Point mutations in a minibinder against the sulfur reduction protein DsrE

The binder covers a largely helical, hydrophobic surface of DsrE, a sulfur reduction protein from unclassified Actinomycetota. Two target helices and their adjoining loops form this surface, with acidic side chains at its margins.

Target sequence: MPKAIGFVVTHAQDDPEMATLPLMLAIGGMTMDVEPAIVLQGEGVRLAVKGFAETVNAEGLSPLEGLLSAILGAGHKIMVCSPCMETRGIVESDLREGFFIGGAAKVVETMLRCDSFVRY

Starting sequence of the 94-residue minibinder: GVQRLINRARELLDEFKKSGGSKRIQEELMRVFKELAREMGLEKEFKRAKRRLLRAASKQKLSPVEVFITLANLLIGFFSLAAYFRRRSRRQHQ

Co-folded model of the target and the binder:
């Protein structure tokens, strides 16, 4: 089994730096043949909404949308926390391609299968 | 400096997309990545990263233009990460 690093992303426009940094680290892991397992929770679930990631920009860092689309284009699907979507009035039809919905059990399963798991 | 080159890479990628995949712009963008690697002392890391990221992008059913766009964005992310930690390291040693 290839090594995997899990990233919980809990920010979006509320903290663009912390929303962007885990995506950059996921790419860093890919350069070492480490699979990124990305989970969006809290405000981070907004990154999965069509058109939203383009509005998240951290000064001095790459635009988040470019990083996100590249990770997805490389074939890495991203989990979105279902209770966090419900709280924010986000439904499945709002999501862009490349994301899948997971509940608490799926998040825990992801935590257990990763060699490291980091919350941002 | 490094941030200027990263910004230039982003601009060239936008131009590449608007051009529908200009080979001239693609070659100029790769030159910028090589200069970033040289400026940061990351030539070996860049060579490895490029190979691995291209392999990841190429596994998908993407057009050659889409593969390059994916690769370029991944490389911008790679250099942005390196620049982020380089700035923090330098501040800690001053």

One target helix presents Glu17, Leu21, Met24, Leu25, Ile27, Met30 and Thr31, with Asp33 just beyond it. The other presents Gly66, Ala70, Gly73 and Ala74, and follows a loop bearing Leu61, Ser62 and Pro63. The binder meets them mainly through its third and fourth helices. All structures and outcomes here are computed predictions, untested by experiment. Each variant is compared with the parent sequence, meaning the best design up to that point.

The first mutation, K61G, removes the side chain of a binder loop lysine that has no persistent contact with the target. Predicted affinity is higher, and the mutation enters the parent sequence. Gly61 does not engage the target either, so contacts do not explain the gain. Glycine may let the loop between helices 3 and 4 turn with less strain.

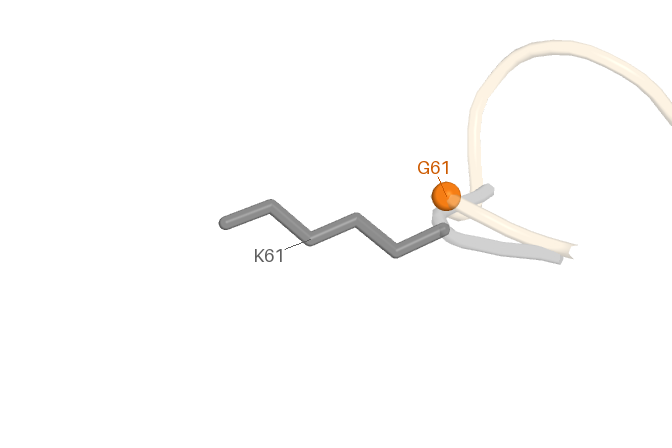
The K61G site, with the old side chain in gray and the new residue in orange; target residues, blue in close-ups, are too distant to appear. Throughout, dashed lines are the polar contacts of just the one model drawn; a bond that most other predictions lack is treated as absent in the text.

G77S adds a small polar side chain to binder helix 4, where Gly77 grazes target Met24, Ile27 and Leu67. This variant underperforms by a wide margin in silico and is discarded. Ser77 rests against Ile27, while binder Gln60 loses its packing against target Ala74. Even serine may be too large or too polar for this close, hydrophobic approach.

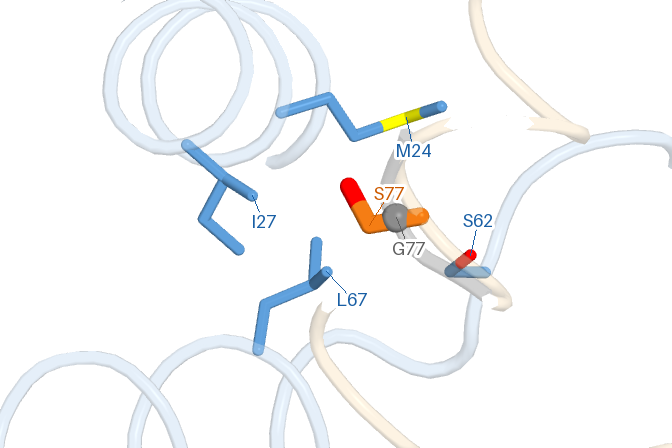
G77S beside target Met24, Ile27, Ser62 and Leu67.

One turn back along helix 4, N73I replaces an asparagine that lies against target Gly66. Predicted affinity is far lower, so Asn73 stays. The variant cannot be placed reliably on the target, which leaves its contacts unknown. Isoleucine branches next to the backbone, a shape that may fit poorly where two helices meet.

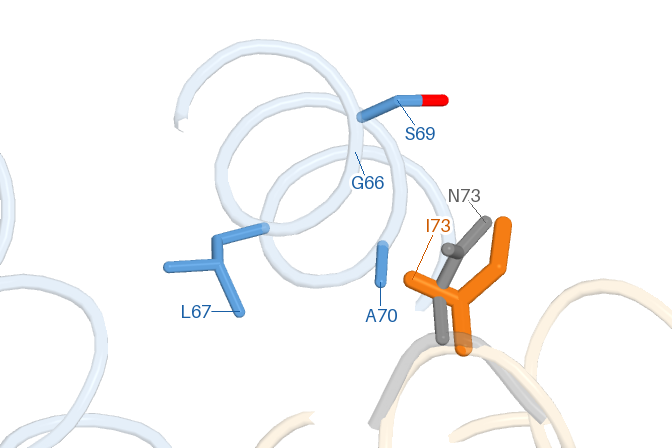
N73I with target Gly66, Leu67, Ser69 and Ala70.

R52F alters binder helix 3, where Arg52 touches target Thr31, Met32 and Asp33, hydrogen-bonds to the Thr31 backbone and forms a salt bridge with Asp33. The variant underperforms in silico and is set aside. Phe52 still meets Thr31 and Asp33 but makes neither polar interaction, which suggests that this acidic edge rewards charge and hydrogen bonding over bulk alone.

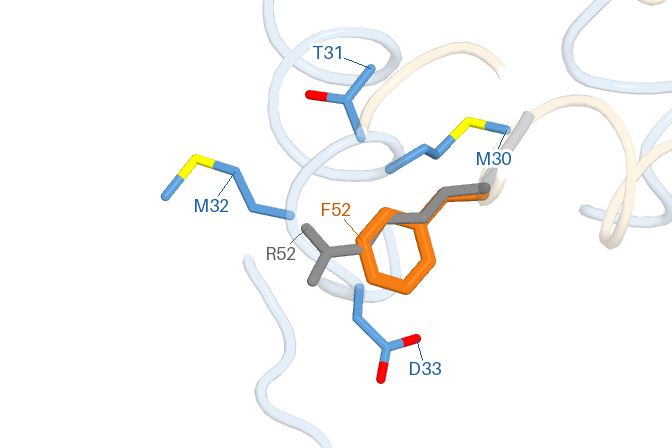
R52F next to target Met30, Thr31, Met32 and Asp33.

Y84I exchanges a helix 4 tyrosine that hydrogen-bonds to target Glu17 and lies against Glu17, Leu21 and Leu61. The result is a much lower predicted affinity, and the tyrosine is retained. No dependable arrangement of the complex emerges. Isoleucine probably lacks the reach to cover the leucines, and it has no hydroxyl to offer the glutamate.

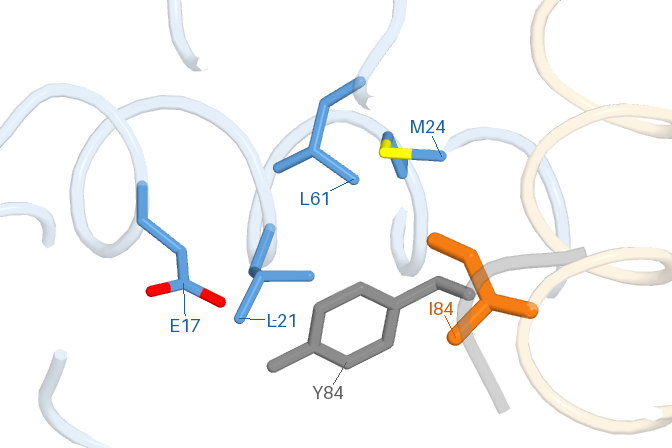
Y84I among target Glu17, Leu21, Met24 and Leu61.

In F78D, aspartate takes the place of a helix 4 phenylalanine that contacts target Thr31. In silico the variant underperforms severely, and it is dropped. Its position on the target is too uncertain to assign contacts. A negative charge is likely costly in these nonpolar surroundings, and losing the ring could also disturb the binder's own packing.

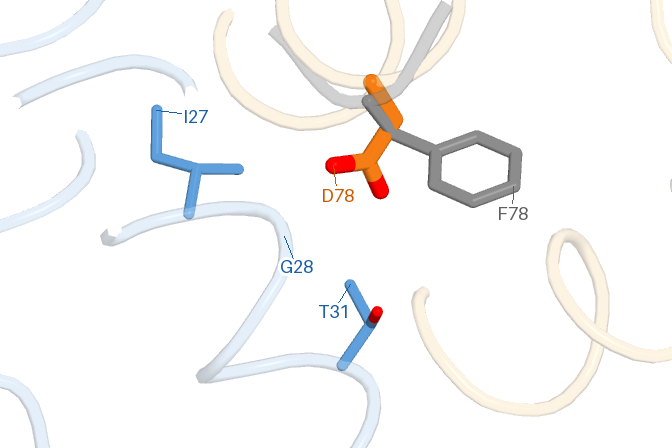
F78D near target Ile27, Gly28 and Thr31.

Farther along helix 4, R88N replaces an arginine that forms a salt bridge with target Glu17. Predicted affinity is essentially unchanged, and the parent sequence keeps Arg88. Asn88 makes no lasting contact with the target, so the salt bridge appears to add little, perhaps because water competes for both charges.

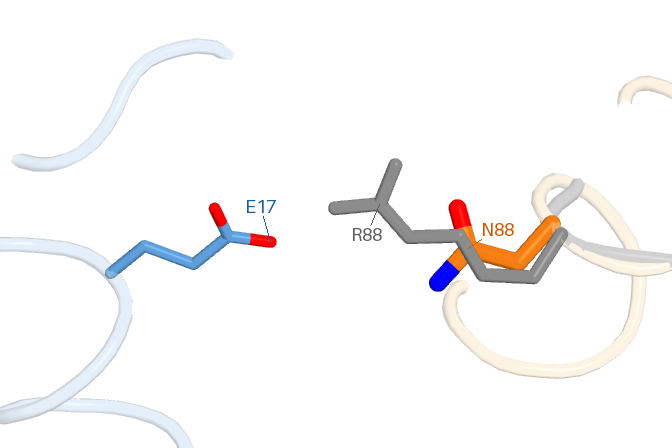
R88N and target Glu17.

N73L puts leucine in place of the binder asparagine facing target Gly66. This variant performs on a par with the parent sequence in silico and is not adopted. Leu73 touches target Gly66 and Ala70, while binder Thr70 loses its contact with Ala70, possibly an even trade. Since leucine is tolerated, the penalty for isoleucine more likely reflects shape than hydrophobicity.

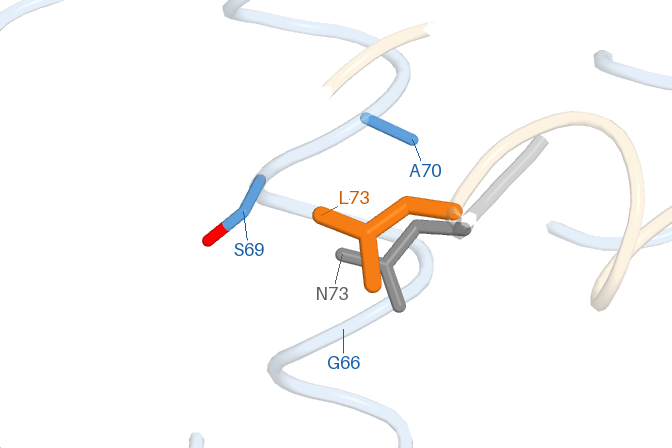
N73L facing target Gly66, Ser69 and Ala70.

A56Q lengthens a helix 3 alanine that only brushes target Met30 and Ala74. The variant outperforms the parent sequence in silico and replaces it. Gln56 lies along Met30 and hydrogen-bonds to its backbone, although binder Arg52 no longer packs against target Thr31. The longer side chain seems to span a gap and supply a polar partner that alanine cannot.

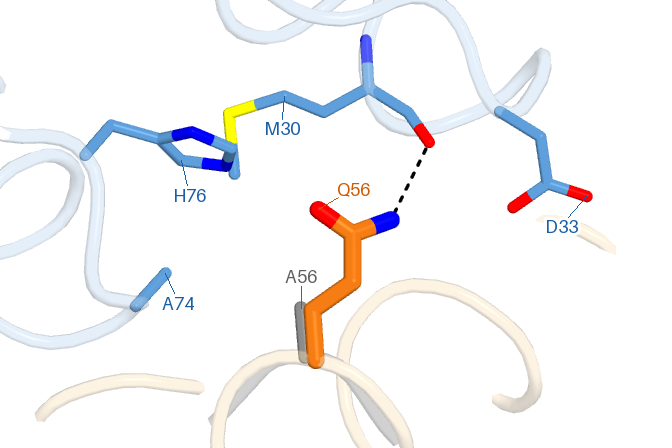
A56Q with target Met30, Asp33, Ala74 and His76.

L81F introduces an aromatic ring on helix 4, where Leu81 sits against target Met24 and Leu25. Predicted affinity is sharply lower, and Leu81 remains. Phe81 touches the same residues, so the identity of its partners does not explain the loss. The larger, flat ring may fit poorly in a space that suits leucine.

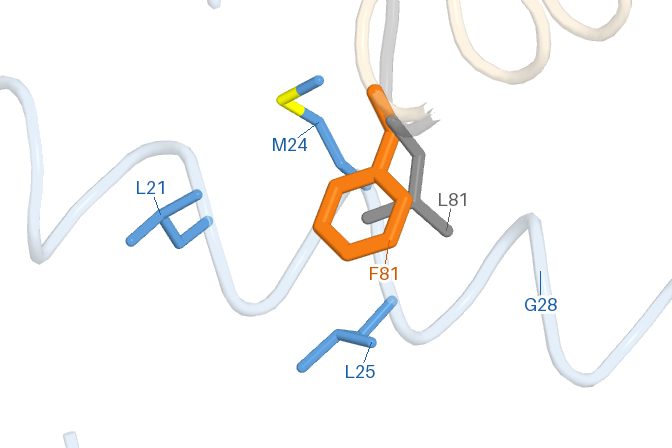
L81F against target Leu21, Met24, Leu25 and Gly28.

K50Y changes a helix 3 lysine that has no regular partner on the target. There is no appreciable change in predicted affinity, and the mutation is left out. Tyr50 likewise finds no consistent partner. Binder Phe78 gains contact with target Thr31, apparently without net benefit.

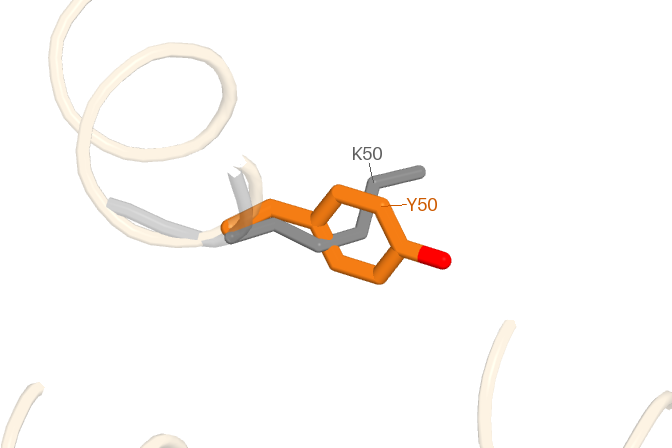
The K50Y site, with no target residue near enough to draw.

Q60E converts an amide to an acid in the binder loop, where Gln60 contacts target Ala74 and Gly75 and hydrogen-bonds to the Ala74 backbone. Predicted affinity is lower, so glutamine is kept. Glu60 has no stable hold on the target, probably because its carboxylate cannot donate a hydrogen bond to a backbone carbonyl. New contacts from binder Arg52 to target Thr31 and from binder Lys59 to target Ala74 do not make up the difference.

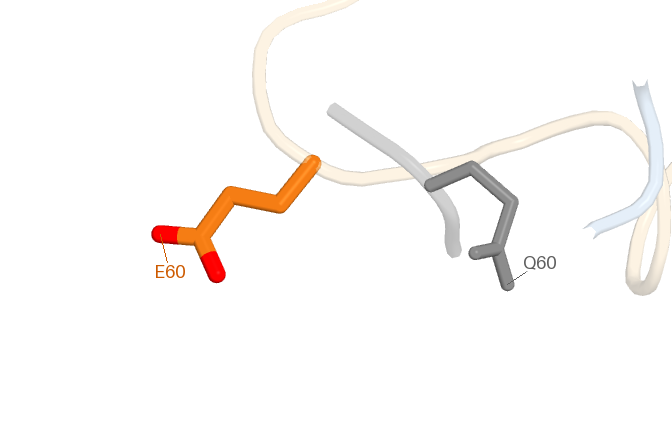
Q60E, with the old binder overlaid on the new pose and no target residue close enough to show.

F78Y adds a hydroxyl to binder Phe78, which in the current parent sequence only skims target Ile27 and Thr31. The two designs are about level in silico, and Phe78 stays. Tyr78 settles against Thr31 and binder Tyr84 gains packing against target Glu17, but binder Gln60 loses its hydrogen bond to target Ala74. Together with F78D, this suggests that the position accepts either aromatic ring but not a short, charged side chain.

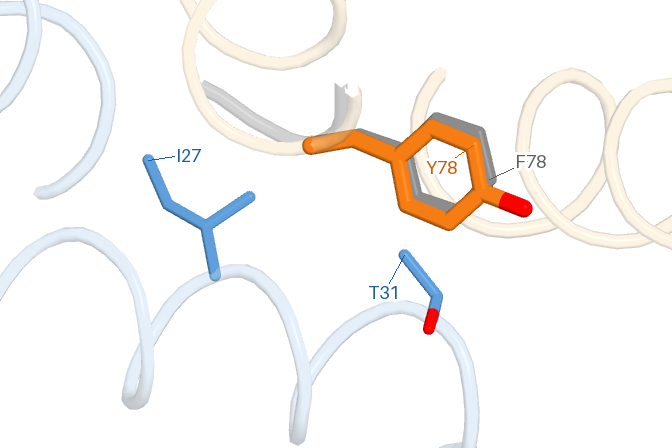
F78Y beside target Ile27 and Thr31.

On binder helix 1, R10N shortens an arginine that leans on target Pro63. This mutation gives a higher predicted affinity and is carried forward. Asn10 trades the proline contact for a hydrogen bond to target Ser62. A compact, neutral amide may suit this uncharged stretch of loop better than a long, charged side chain.

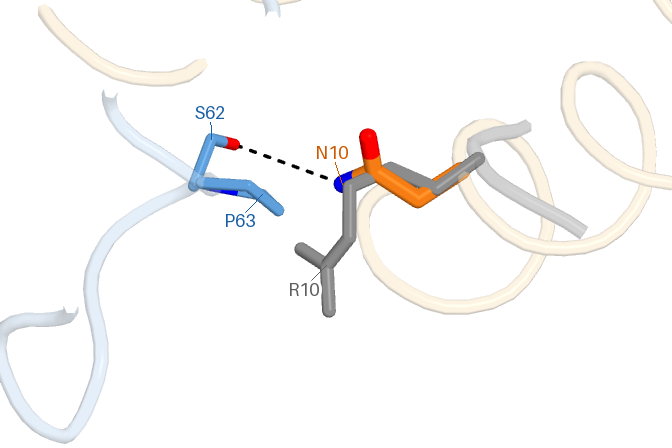
R10N at target Ser62 and Pro63.

L53A trims a helix 3 leucine that covers target Met30 and Thr31. The variant underperforms heavily in silico and is not retained. Ala53 no longer keeps contact with the target, while binder Arg52 gains packing against target Thr31 and Met32. The missing leucine probably leaves a hydrophobic gap that its neighbor cannot fill.

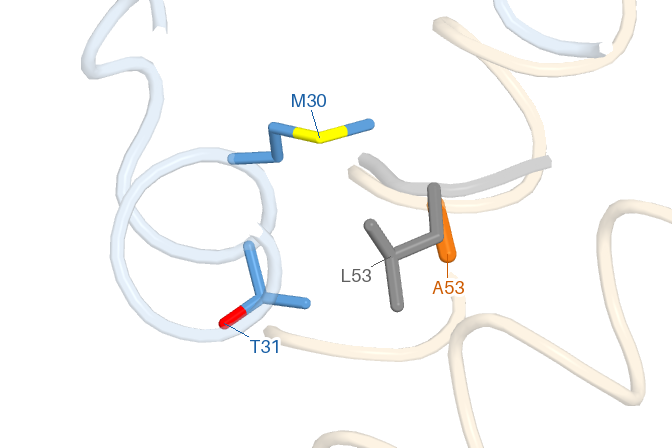
L53A opposite target Met30 and Thr31.

R88V substitutes a small hydrophobic residue for the binder arginine paired with target Glu17. Predicted affinity holds about steady, and the parent sequence stands. Val88 has no sustained contact with the target. As with R88N, the salt bridge seems dispensable.

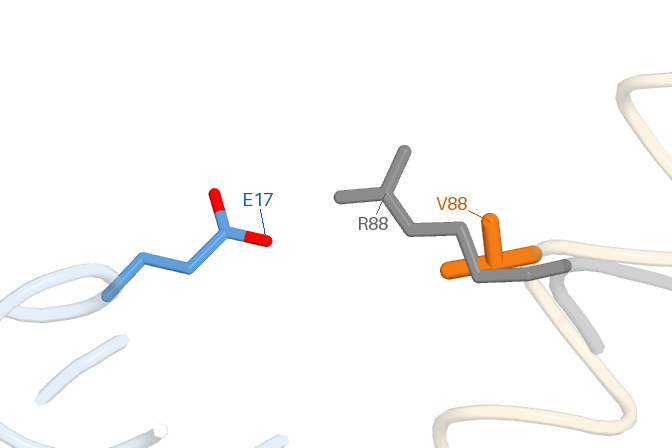
R88V and target Glu17.

The best design overall combines K61G, A56Q and R10N. It far outperforms the starting design in silico, and its interface is predicted with confidence.

Final sequence: GVQRLINRANELLDEFKKSGGSKRIQEELMRVFKELAREMGLEKEFKRAKRRLLRQASKQGLSPVEVFITLANLLIGFFSLAAYFRRRSRRQHQ

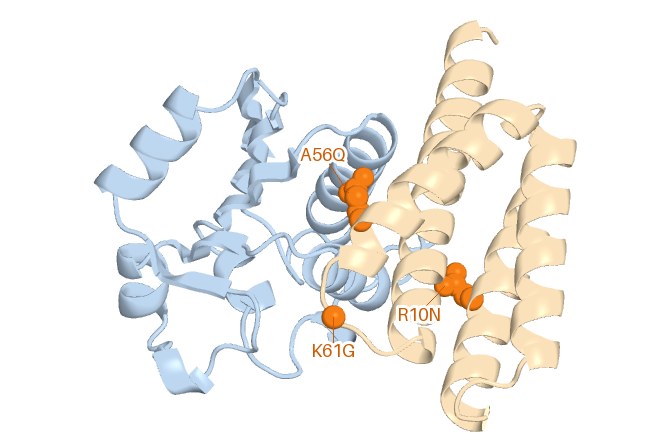
The final complex, with the target in pale blue, the binder in pale orange and the changes R10N, A56Q and K61G as orange spheres.

The predictions favor a binder with closely fitted nonpolar side chains at the center of this surface: Leu53 on target Met30 and Thr31, and Leu81 on target Met24 and Leu25. Binder Leu74 also lies there, though no variant probes it. Nearby on the binder, glycine is preferred at position 77, an aromatic ring at 78, and asparagine or leucine at 73.

Around that center, the predictions favor hydrogen-bond donors of suitable reach. Binder Tyr84 pairs with target Glu17 while covering nearby leucines, Arg52 with target Asp33 and the Thr31 backbone, Gln56 with the target Met30 backbone, and Asn10 with target Ser62. In the binder loop, they favor a neutral Gln60 against target Ala74 and Gly75, although its hydrogen bond is absent from the final model, followed by a flexible Gly61. Binder positions 50 and 88 tolerate the substitutions tried. The changes predicted to weaken binding, and so best avoided, are added bulk at 77 or 81, isoleucine at 73, negative charge at 60 or 78, truncation of Leu53, and purely hydrophobic replacements for Arg52 or Tyr84.